# Side-chain swaps in an antibody Fv against an acylphosphatase-like protein

Target, an acylphosphatase-like domain-containing protein from Cypionkella: MQPETRMTAALPPDPAPDAAPLAAPEQSQRFAILGDVGAPVFAAWIARHARRLGLRGAILRHDAGRIDVVLTGLPDLLDAMALGCSLGPREVWVDRIDRAEAALQNLNEFASGGD

Starting Fv: VH: EVQLVESGGGLVQPGGSLRLSCAASGFIFRYYVMNWVRQAPGKGLEWVGEIMNIFNDYTTHYAESVKGRFTISRDDSKNSLYLQMNSLKTEDTAVYYCARKNPELEKGVLTNRGLDPWGQGTTVTVSS VL: DIVMTQTPLSLSVTPGQPASISCKSSQSLVGSYGITFLNWVLQKPGQSPQRLIYEASNRDSGVPDRFSGSGSGTDFTLKISRVEAEDVGVYYCMQYRSNPTFGQGTKLEIK

Computed backbone of the complex, before any changes:
């Protein structure tokens, strides 16, 4: 939301976002990251890179063979995140990432917080 | 079309230095891990090293035979991969290929499919 | 490093006959999700290497169906059901479960 209401006189407002609830450009996706992915450093790595890309979300599951993460943001940034996760830090080996549409999480940031 | 084109090979004396380049096109270069592989005359293929993508902070890894002598770098703004070879030995004589590590982005699925494509190669000859 | 051992190191085949190349790895190439990290690579005379097979058994786009890869764990096979003149070259198995390593190569020639 532009701060249009705070600049009541001086500048023309940016175009309003579509007031219809159907026009948001962002998506939510769930990544199932499969492989030798149990190293604890990978969770912090995911959180750091999601925040670097401006993606919101959380890690929902992290075990030796699988990480589930939900992410919300622009489609091109979700693609960049998937490519980054497919390689990960050197401590892990990712075999495959399955991506699916997900329900929007009510999150303002990437919730696992660590650097 | 995805293409990799190596250049910079030549004749150099032992102890000398040479810098190879690999020009990439047809993909978003900054997202891919890049590799160097070499082939000595009449011999098989030998991995030389890799440089990671923008998300892995461009870290590098090397085969033991070249560690400390060779440096891989990249310039994503020029879609270019480099191999700086120092303290060259006669056993470094080879055709040098660049190759892309291939996690394919397809709808809903990413997989790791090894090295593809490979460049056409550039020849380095180390002799006195 | 994972050692890759190829046999035979050379093959001489009459056109139209089958060929079979074996590759063994010193460690399992199977990831925790069950994917096998093995390429078969062909280098035709005077050309650069090109990938034929990924994940041990999946043909790359444009690779004829007379090529088939099989195996899991540590033992792998590339078969050519009917060898053609264009199939000549050196075939390498390559693992990519870790830093890539290659078999010694198998030179395929036509009798």
């Amino acid at each position: 939301m532009q701060p249009e209401t705070r600049m009541t006189a001086a500048l023309p407002p940016d175009p309003a976002p579509d007031a219809a609830p159907l026009a948001a450009p962002e998506q939510s996706q769930r990544f199932a990251i499969l492989g030798d992915v149990g190293a604890p450093v990978f969770a912090a790595w995911i959180a750091r890179h999601a925040r670097r890309l401006g993606l919101r979300g959380a890690i929902l599951r992290h075990d030796a063979g699988r990480i589930d993460v939900v992410l919300t943001g622009l489609p091109d940034l979700l693609d960049a995140m998937a490519l980054g996760c497919s390689l990960g830090p050197r401590e892990v080996w990712v075999d495959r990432i399955d991506r699916a549409e997900a329900a929007l999480q009510n999150l303002n940031e990437f919730a696992s917080g660590g650097d | 079309e995805v293409q990799l084109v190596e250049s910079g090979g030549g004749l150099v004396q032992p102890g000398g230095s040479l810098r190879l380049s690999c020009a990439a096109s047809g993909f978003i270069f900054r997202y891919y891990v890049m590799n160097w592989v070499r082939q000595a005359p009449g011999k098989g293929l030998e991995w030389v090293g890799e440089i990671m993508n923008i998300f892995n902070d461009y870290t590098t890894h090397y085969a033991e035979s070249v560690k400390g002598r060779f440096t891989i770098s990249r310039d994503d703004s020029k879609n270019s991969l480099y191999l700086q070879m120092n303290s060259l030995k006669t056993e470094d004589t080879a055709v040098y290929y660049c190759a892309r590590k291939n996690p394919e982005l397809e709808k809903g699925v990413l997989t790791n499919r090894g090295l593809d494509p490979w460049g056409q190669g550039t020849t380095v000859t180390v002799s006195s | 490093d994972i050692v890759m051992t190829q046999t035979p190191l050379s093959l001489s085949v009459t056109p139209g006959q089958p060929a079979s190349i074996s590759c063994k790895s010193s460690q399992s190439l199977v990831g925790s999700y069950g994917i096998t990290f093995l390429n078969w690579v062909l280098q035709k005379p005077g050309q650069s290497p090109q990938r034929l097979i990924y994940e041990a058994s999946n043909r790359d786009s444009g690779v004829p169906d007379r090529f088939s890869g099989s195996g899991s764990g540590t033992d792998f096979t590339l078969k050519i059901s009917r060898v053609e003149a264009e199939d000549v070259g050196v075939y390498y198995c390559m693992q990519y479960r870790s830093n890539p390593t290659f078999g010694q190569g198998t030179k395929l020639e036509i009798k």

The target site included a helical face bearing Trp45, His49, Leu83 and Leu87, a loop bearing Arg90, and strands carrying Leu34 to Asp36 and Trp93, Asp95, Ile97 and Arg99. Binder residues are labelled heavy or light, and numbering is sequential along each chain. All structures and effects described here were predicted by a model and remain unverified by experiment. Each candidate was compared with the working design, the best so far, which was initially the starting Fv.

## Heavy Tyr31 to Phe and light Ile35 to Leu

Grafting heavy Tyr31 to Phe and light Ile35 to Leu onto the working design greatly loosened its predicted grip. The tyrosine had rested against target Ala80 and Leu83, and the isoleucine against target Asp95. Although both swaps were conservative, the candidate had no reliable pose, and neither could be blamed individually.

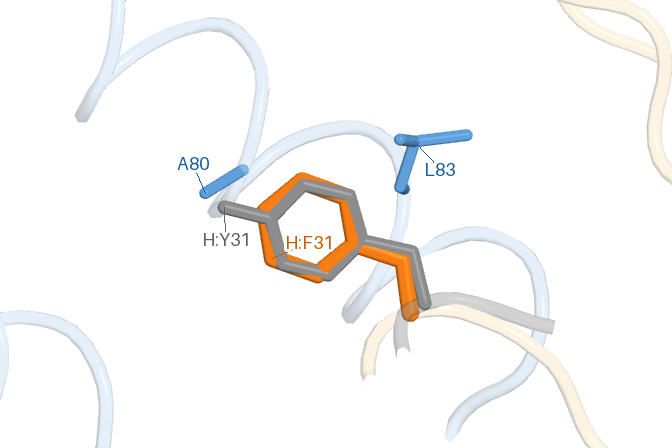
Heavy Tyr31 to Phe near target Ala80 and Leu83, with the old side chain gray, the new one orange and target residues blue. Throughout, dashed lines are the polar contacts of just the one model drawn; the text counts only contacts that most of the models share.

## Heavy Tyr31 to Thr

The likely effect of heavy Tyr31 to Thr was much weaker binding. The model could not place this candidate with confidence. Threonine, short and branched, probably could not cover target Ala80 and Leu83 as the aromatic ring had.

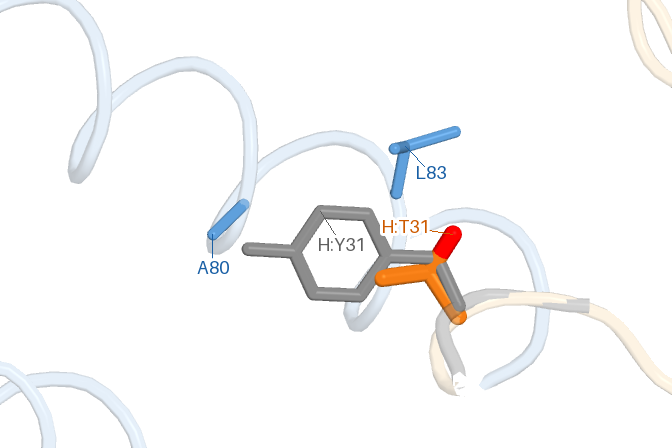
Heavy Tyr31 to Thr, overlaid on the earlier pose, with target Ala80 and Leu83.

## Heavy Phe55 to Arg and heavy Asn112 to Phe

Next to the working design, the candidate with heavy Phe55 to Arg and heavy Asn112 to Phe was predicted to bind far worse. Heavy Phe55 had nestled among target Trp45, His49, Leu53 and Gly84, whereas heavy Asn112 had only grazed target Trp93 to Asp95. A charge in the largely nonpolar helical patch may have been costly, but no dependable pose emerged and the swaps were not separated.

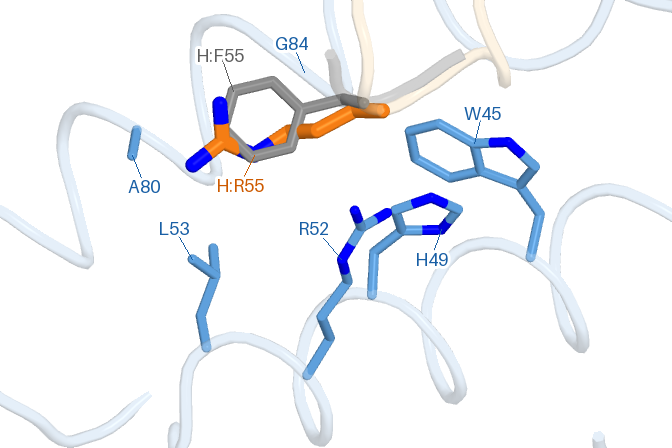
Heavy Phe55 to Arg, overlaid on the earlier pose, with target Trp45, His49, Arg52 and Leu53.

## Light Arg97 to Tyr

As a variant of the working design, light Arg97 to Tyr was a much weaker predicted binder. The arginine had made only marginal contact with target Asp36 and Trp93, and the new pose was uncertain. Lost attraction to the aspartate may have contributed, although such faint contacts did not explain the size of the drop.

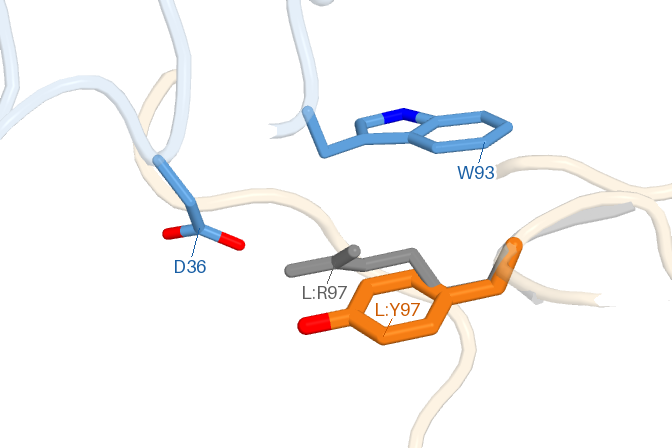
Light Arg97 to Tyr, overlaid on the earlier pose, with target Asp36 and Trp93.

## Heavy Val33 to Pro and light Ile35 to Phe

Our model estimated that heavy Val33 to Pro with light Ile35 to Phe sharply diminished binding. The valine had lain against target Leu87 and the isoleucine against target Asp95, but their replacements could not be reliably located. Proline might have distorted its loop, or phenylalanine might have crowded the target strand.

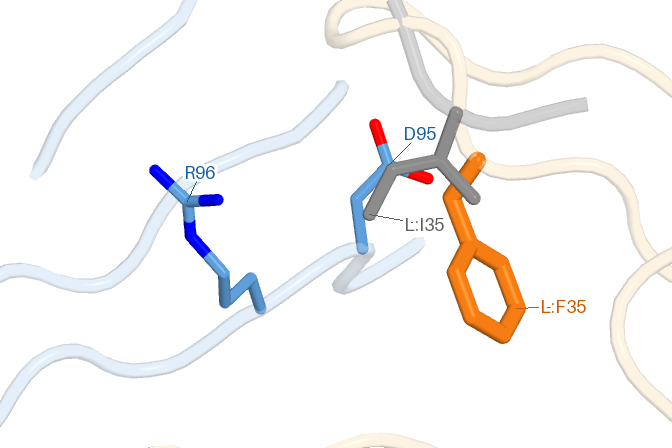
Light Ile35 to Phe beside target Asp95 and Arg96.

## Light Gly31 to Tyr

The binder bearing light Gly31 to Tyr was predicted to engage the target far less tightly than the working design. The glycine had merely brushed target Asp95, and the candidate lacked a trustworthy pose, so the contacts offered no explanation. The starting Fv remained the working design.

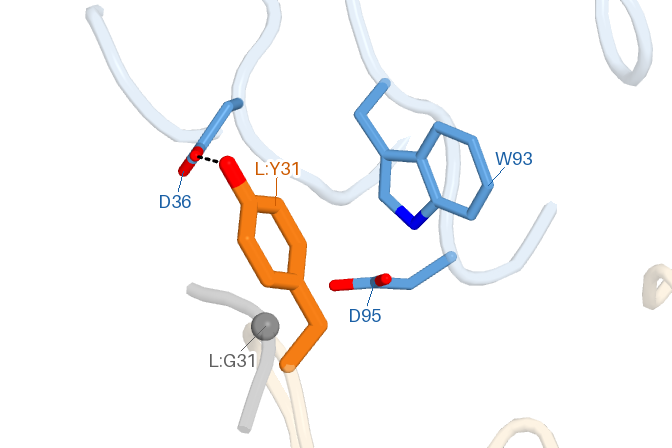
Light Gly31 to Tyr with target Asp36, Trp93 and Asp95.

## Heavy Asn53 to His and heavy Leu105 to Ile

Grafting heavy Asn53 to His and heavy Leu105 to Ile onto the working design left its predicted grip about unchanged. Histidine settled against target Leu87, which asparagine had scarcely reached. Isoleucine gave up leucine's contacts with target Asp79 and Leu83 and only skimmed target Arg99. Gain and loss may have cancelled, and neither swap was kept.

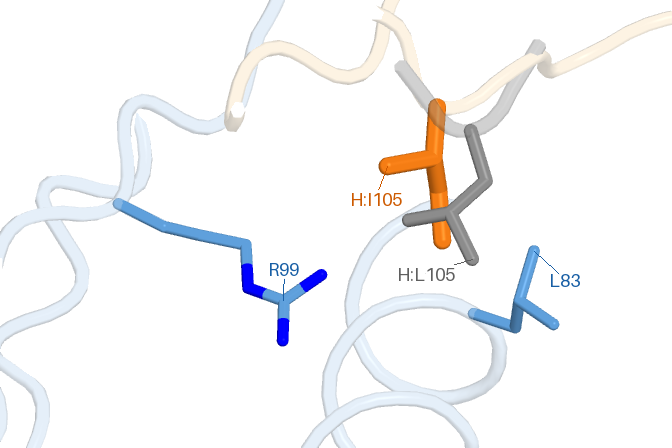
Heavy Leu105 to Ile near target Leu83 and Arg99, with the old binder overlaid on the new pose.

## Heavy Lys101 to Pro

The expected effect of heavy Lys101 to Pro was much stronger binding, and this candidate became the working design. Both side chains lay against target Leu87, but proline plausibly suited that nonpolar neighbour by removing a charge and stiffening the base of CDR-H3. Elsewhere, heavy Asn56 gained packing against target Trp45 and hydrogen bonds to it and to the backbone of target Leu87. Heavy Val33 lost contact with target Leu87, and heavy Leu105 with target Asp79 and Leu83, suggesting a wider readjustment.

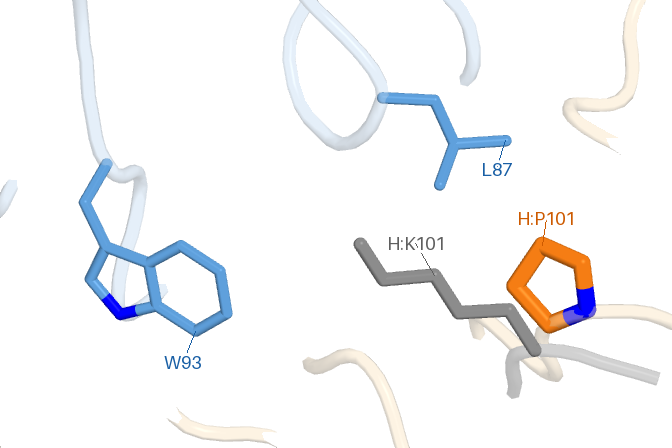
Heavy Lys101 to Pro with target Leu87 and Trp93.

## Heavy Leu110 to Ile

Next to the working design, the heavy Leu110 to Ile candidate bound far worse in the model. Leucine had fitted against target Ala82, Ser86 and Ile97. Isoleucine preserved the backbone hydrogen bond with target Ile97 but packed only against Ala82, and contacts at light Ser32 and Tyr33 rearranged. Branching closer to the backbone apparently fitted this recess poorly.

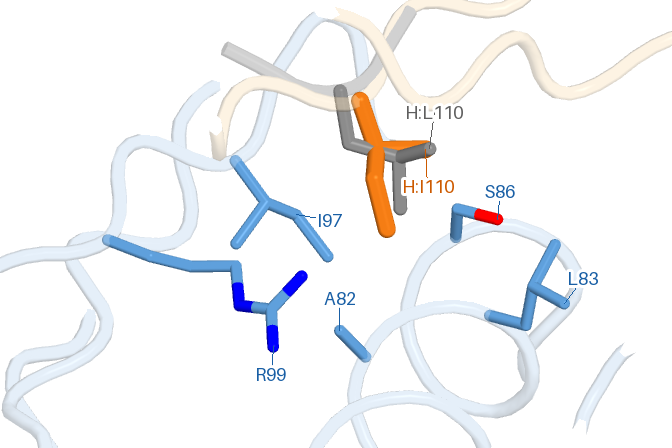
Heavy Leu110 to Ile among target Ala82, Leu83, Ser86 and Ile97.

## Light Tyr33 to Asp

As a variant of the working design, light Tyr33 to Asp was computed to be a much weaker binder. Tyrosine had covered target Leu34, Gly35, Gly65 and Asp95, with hydrogen bonds to the latter two. Aspartate held no lasting contact, probably because it was short and faced acidic target Asp36 and Asp95. The pose shifted, and light Ser32 lost its hydrogen bond to target Asp36.

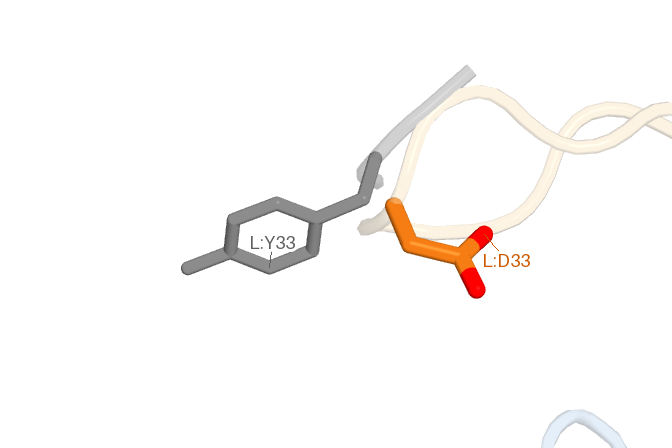
Light Tyr33 to Asp, with the old binder overlaid on the new pose and no target residue near enough to draw.

## Heavy Phe55 to Glu and light Tyr96 to Trp

Our model estimated that heavy Phe55 to Glu with light Tyr96 to Trp greatly diminished binding. Phenylalanine had leaned on target Trp45, His49 and Gly84, while tyrosine had grazed target Trp93. No convincing pose remained. A charge at heavy position 55 was again a possible cause, again confounded by a second swap.

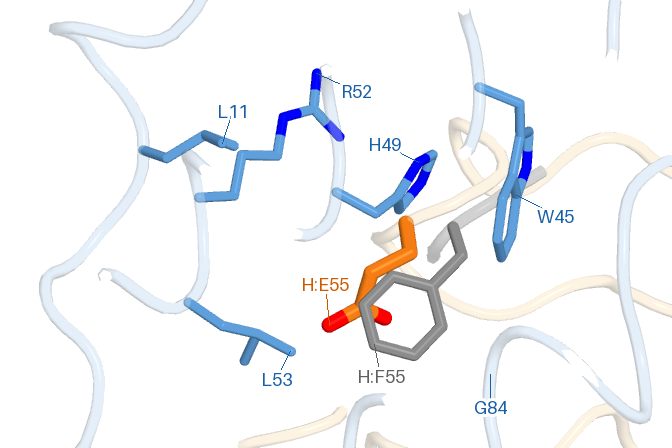
Heavy Phe55 to Glu with target Trp45, His49, Leu53 and Gly84.

## Light Tyr96 to Leu and light Arg97 to Trp

The binder bearing light Tyr96 to Leu and light Arg97 to Trp was expected to engage the target much less tightly than the working design. The tyrosine had hardly touched target Trp93, but the arginine now lay against it and formed a salt bridge with target Asp36. Tryptophan could not supply that charge, which may have contributed, although the pose was unresolved and both swaps remained suspect.

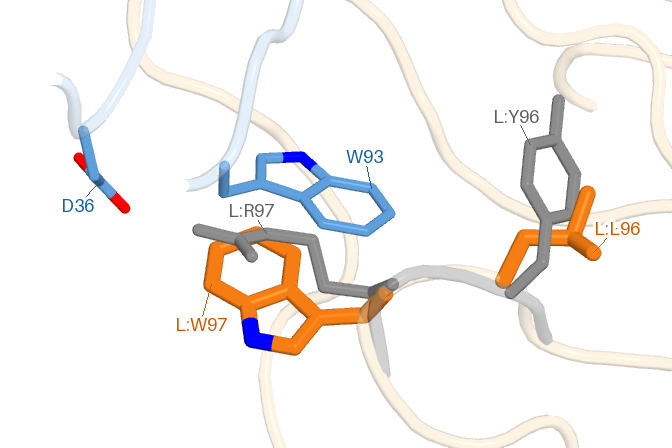
Light Arg97 to Trp and Tyr96 to Leu, overlaid on the earlier pose, with target Asp36 and Trp93.

## Heavy Leu105 to Glu and light Ser32 to Lys

Grafting heavy Leu105 to Glu and light Ser32 to Lys onto the working design improved its predicted grip, and both were carried forward. Leucine had barely reached target Arg99, whereas glutamate lay along it and formed a salt bridge. Lysine traded serine's hydrogen bond to target Asp36 for packing against target Gly65, keeping its backbone bond to target Asp95. The new charge pair was a plausible contributor, but neither swap was tested alone.

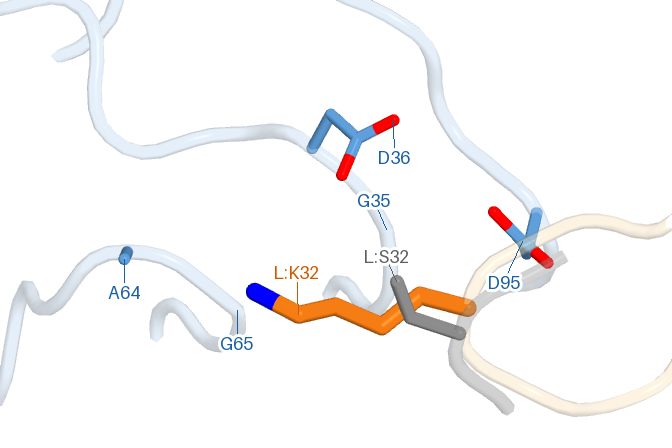
Light Ser32 to Lys with target Asp36, Gly65 and Asp95.

## Heavy Phe55 to Gln and light Gly31 to Tyr

With heavy Phe55 to Gln and light Gly31 to Tyr, predicted binding became neither clearly stronger nor weaker, and the pair was not kept. Glutamine retained the backbone hydrogen bond to target Trp45 and the contact with His49, and also packed against Trp45. Tyrosine reached target Asp36, Trp93 and Asp95, hydrogen bonding to Asp36, while light Arg97 lost its salt bridge there. The same tyrosine had been harmful in the starting Fv, so its effect apparently depended on the surrounding sequence.

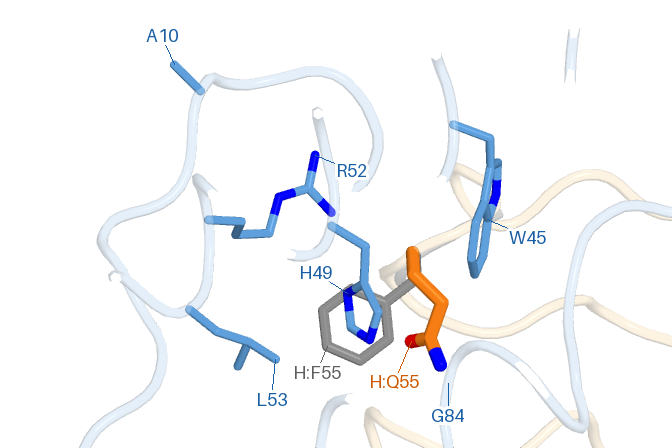
Heavy Phe55 to Gln with target Trp45, His49, Arg52 and Leu53.

## Heavy Ile54 to Trp and light Lys32 to Leu

Next to the working design, the candidate with heavy Ile54 to Trp and light Lys32 to Leu was modelled to bind about equally well and was set aside. Tryptophan covered target Arg52 and Leu53, where isoleucine had only brushed Arg52. Leucine met target Gly35 instead of Gly65 and kept the backbone bond to target Asp95. Loss of the salt bridge from light Arg97 to target Asp36 may have offset the added packing.

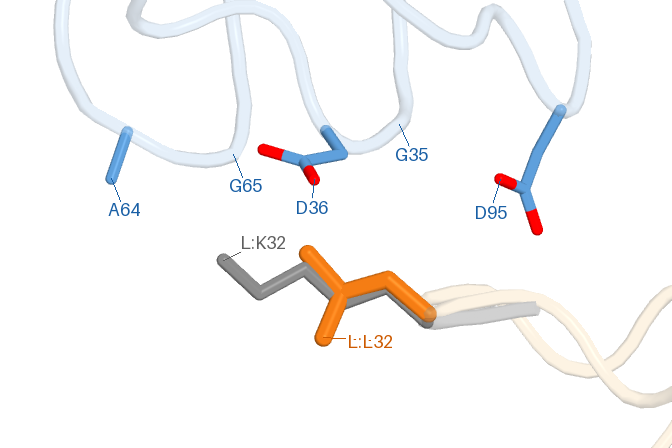
Light Lys32 to Leu with target Gly35, Gly65 and Asp95.

## Heavy Glu50 to Thr and heavy Glu105 to Trp

Our model estimated that heavy Glu50 to Thr with heavy Glu105 to Trp diminished binding. The glutamates had formed salt bridges with target Arg90 and Arg99, respectively. Threonine made no stable contact, tryptophan retained only packing against target Arg99, and the pose moved. Lost charge pairing was the probable cause, though the share of each swap was unknown.

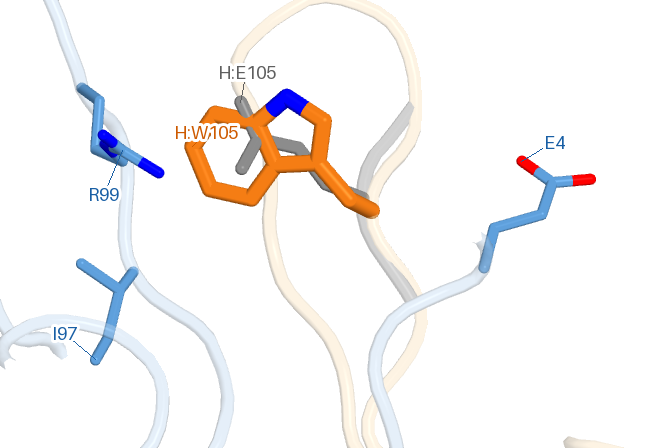
Heavy Glu105 to Trp with target Glu4, Ile97 and Arg99.

## The resulting design and the target's preferences

The best design carried heavy Lys101 to Pro, heavy Leu105 to Glu and light Ser32 to Lys. It was predicted to bind far better than the starting Fv, through a confidently modelled interface.

Final Fv: VH: EVQLVESGGGLVQPGGSLRLSCAASGFIFRYYVMNWVRQAPGKGLEWVGEIMNIFNDYTTHYAESVKGRFTISRDDSKNSLYLQMNSLKTEDTAVYYCARPNPEEEKGVLTNRGLDPWGQGTTVTVSS VL: DIVMTQTPLSLSVTPGQPASISCKSSQSLVGKYGITFLNWVLQKPGQSPQRLIYEASNRDSGVPDRFSGSGSGTDFTLKISRVEAEDVGVYYCMQYRSNPTFGQGTKLEIK

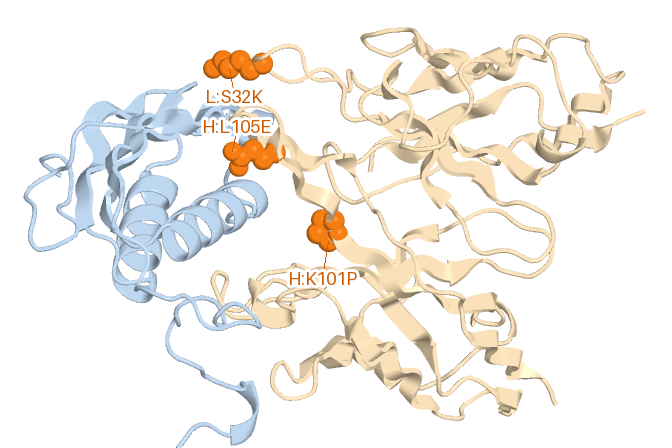
The final complex, with the target pale blue, the binder pale orange and side chains that differ from the start as orange spheres.

On the helical face, the predictions favored uncharged, well-fitted side chains: heavy Tyr31 over target Ala80 and Leu83, heavy Pro101 against target Leu87, and heavy Leu110 between target Ala82, Ser86 and Ile97. Heavy position 55 accommodated phenylalanine or, in one pairing, glutamine beside target Trp45 and His49.

Along the strands, they favored the ring of light Tyr33 and retained backbone pairing of heavy Gly108 and Leu110 with target Arg99 and Ile97. They also favored complementary charges, with heavy Glu50, heavy Glu105 and light Arg97 facing target Arg90, Arg99 and Asp36, respectively. Light position 32 appeared more permissive, keeping its backbone bond as serine, lysine or leucine.

Single swaps argued against threonine at heavy 31, isoleucine at heavy 110, aspartate at light 33 and tyrosine at light 97, and made tyrosine at light 31 a risk. Less decisively, predictions for paired swaps disfavored placing a charge at heavy 55, replacing light Ile35 or removing both salt-bridging glutamates.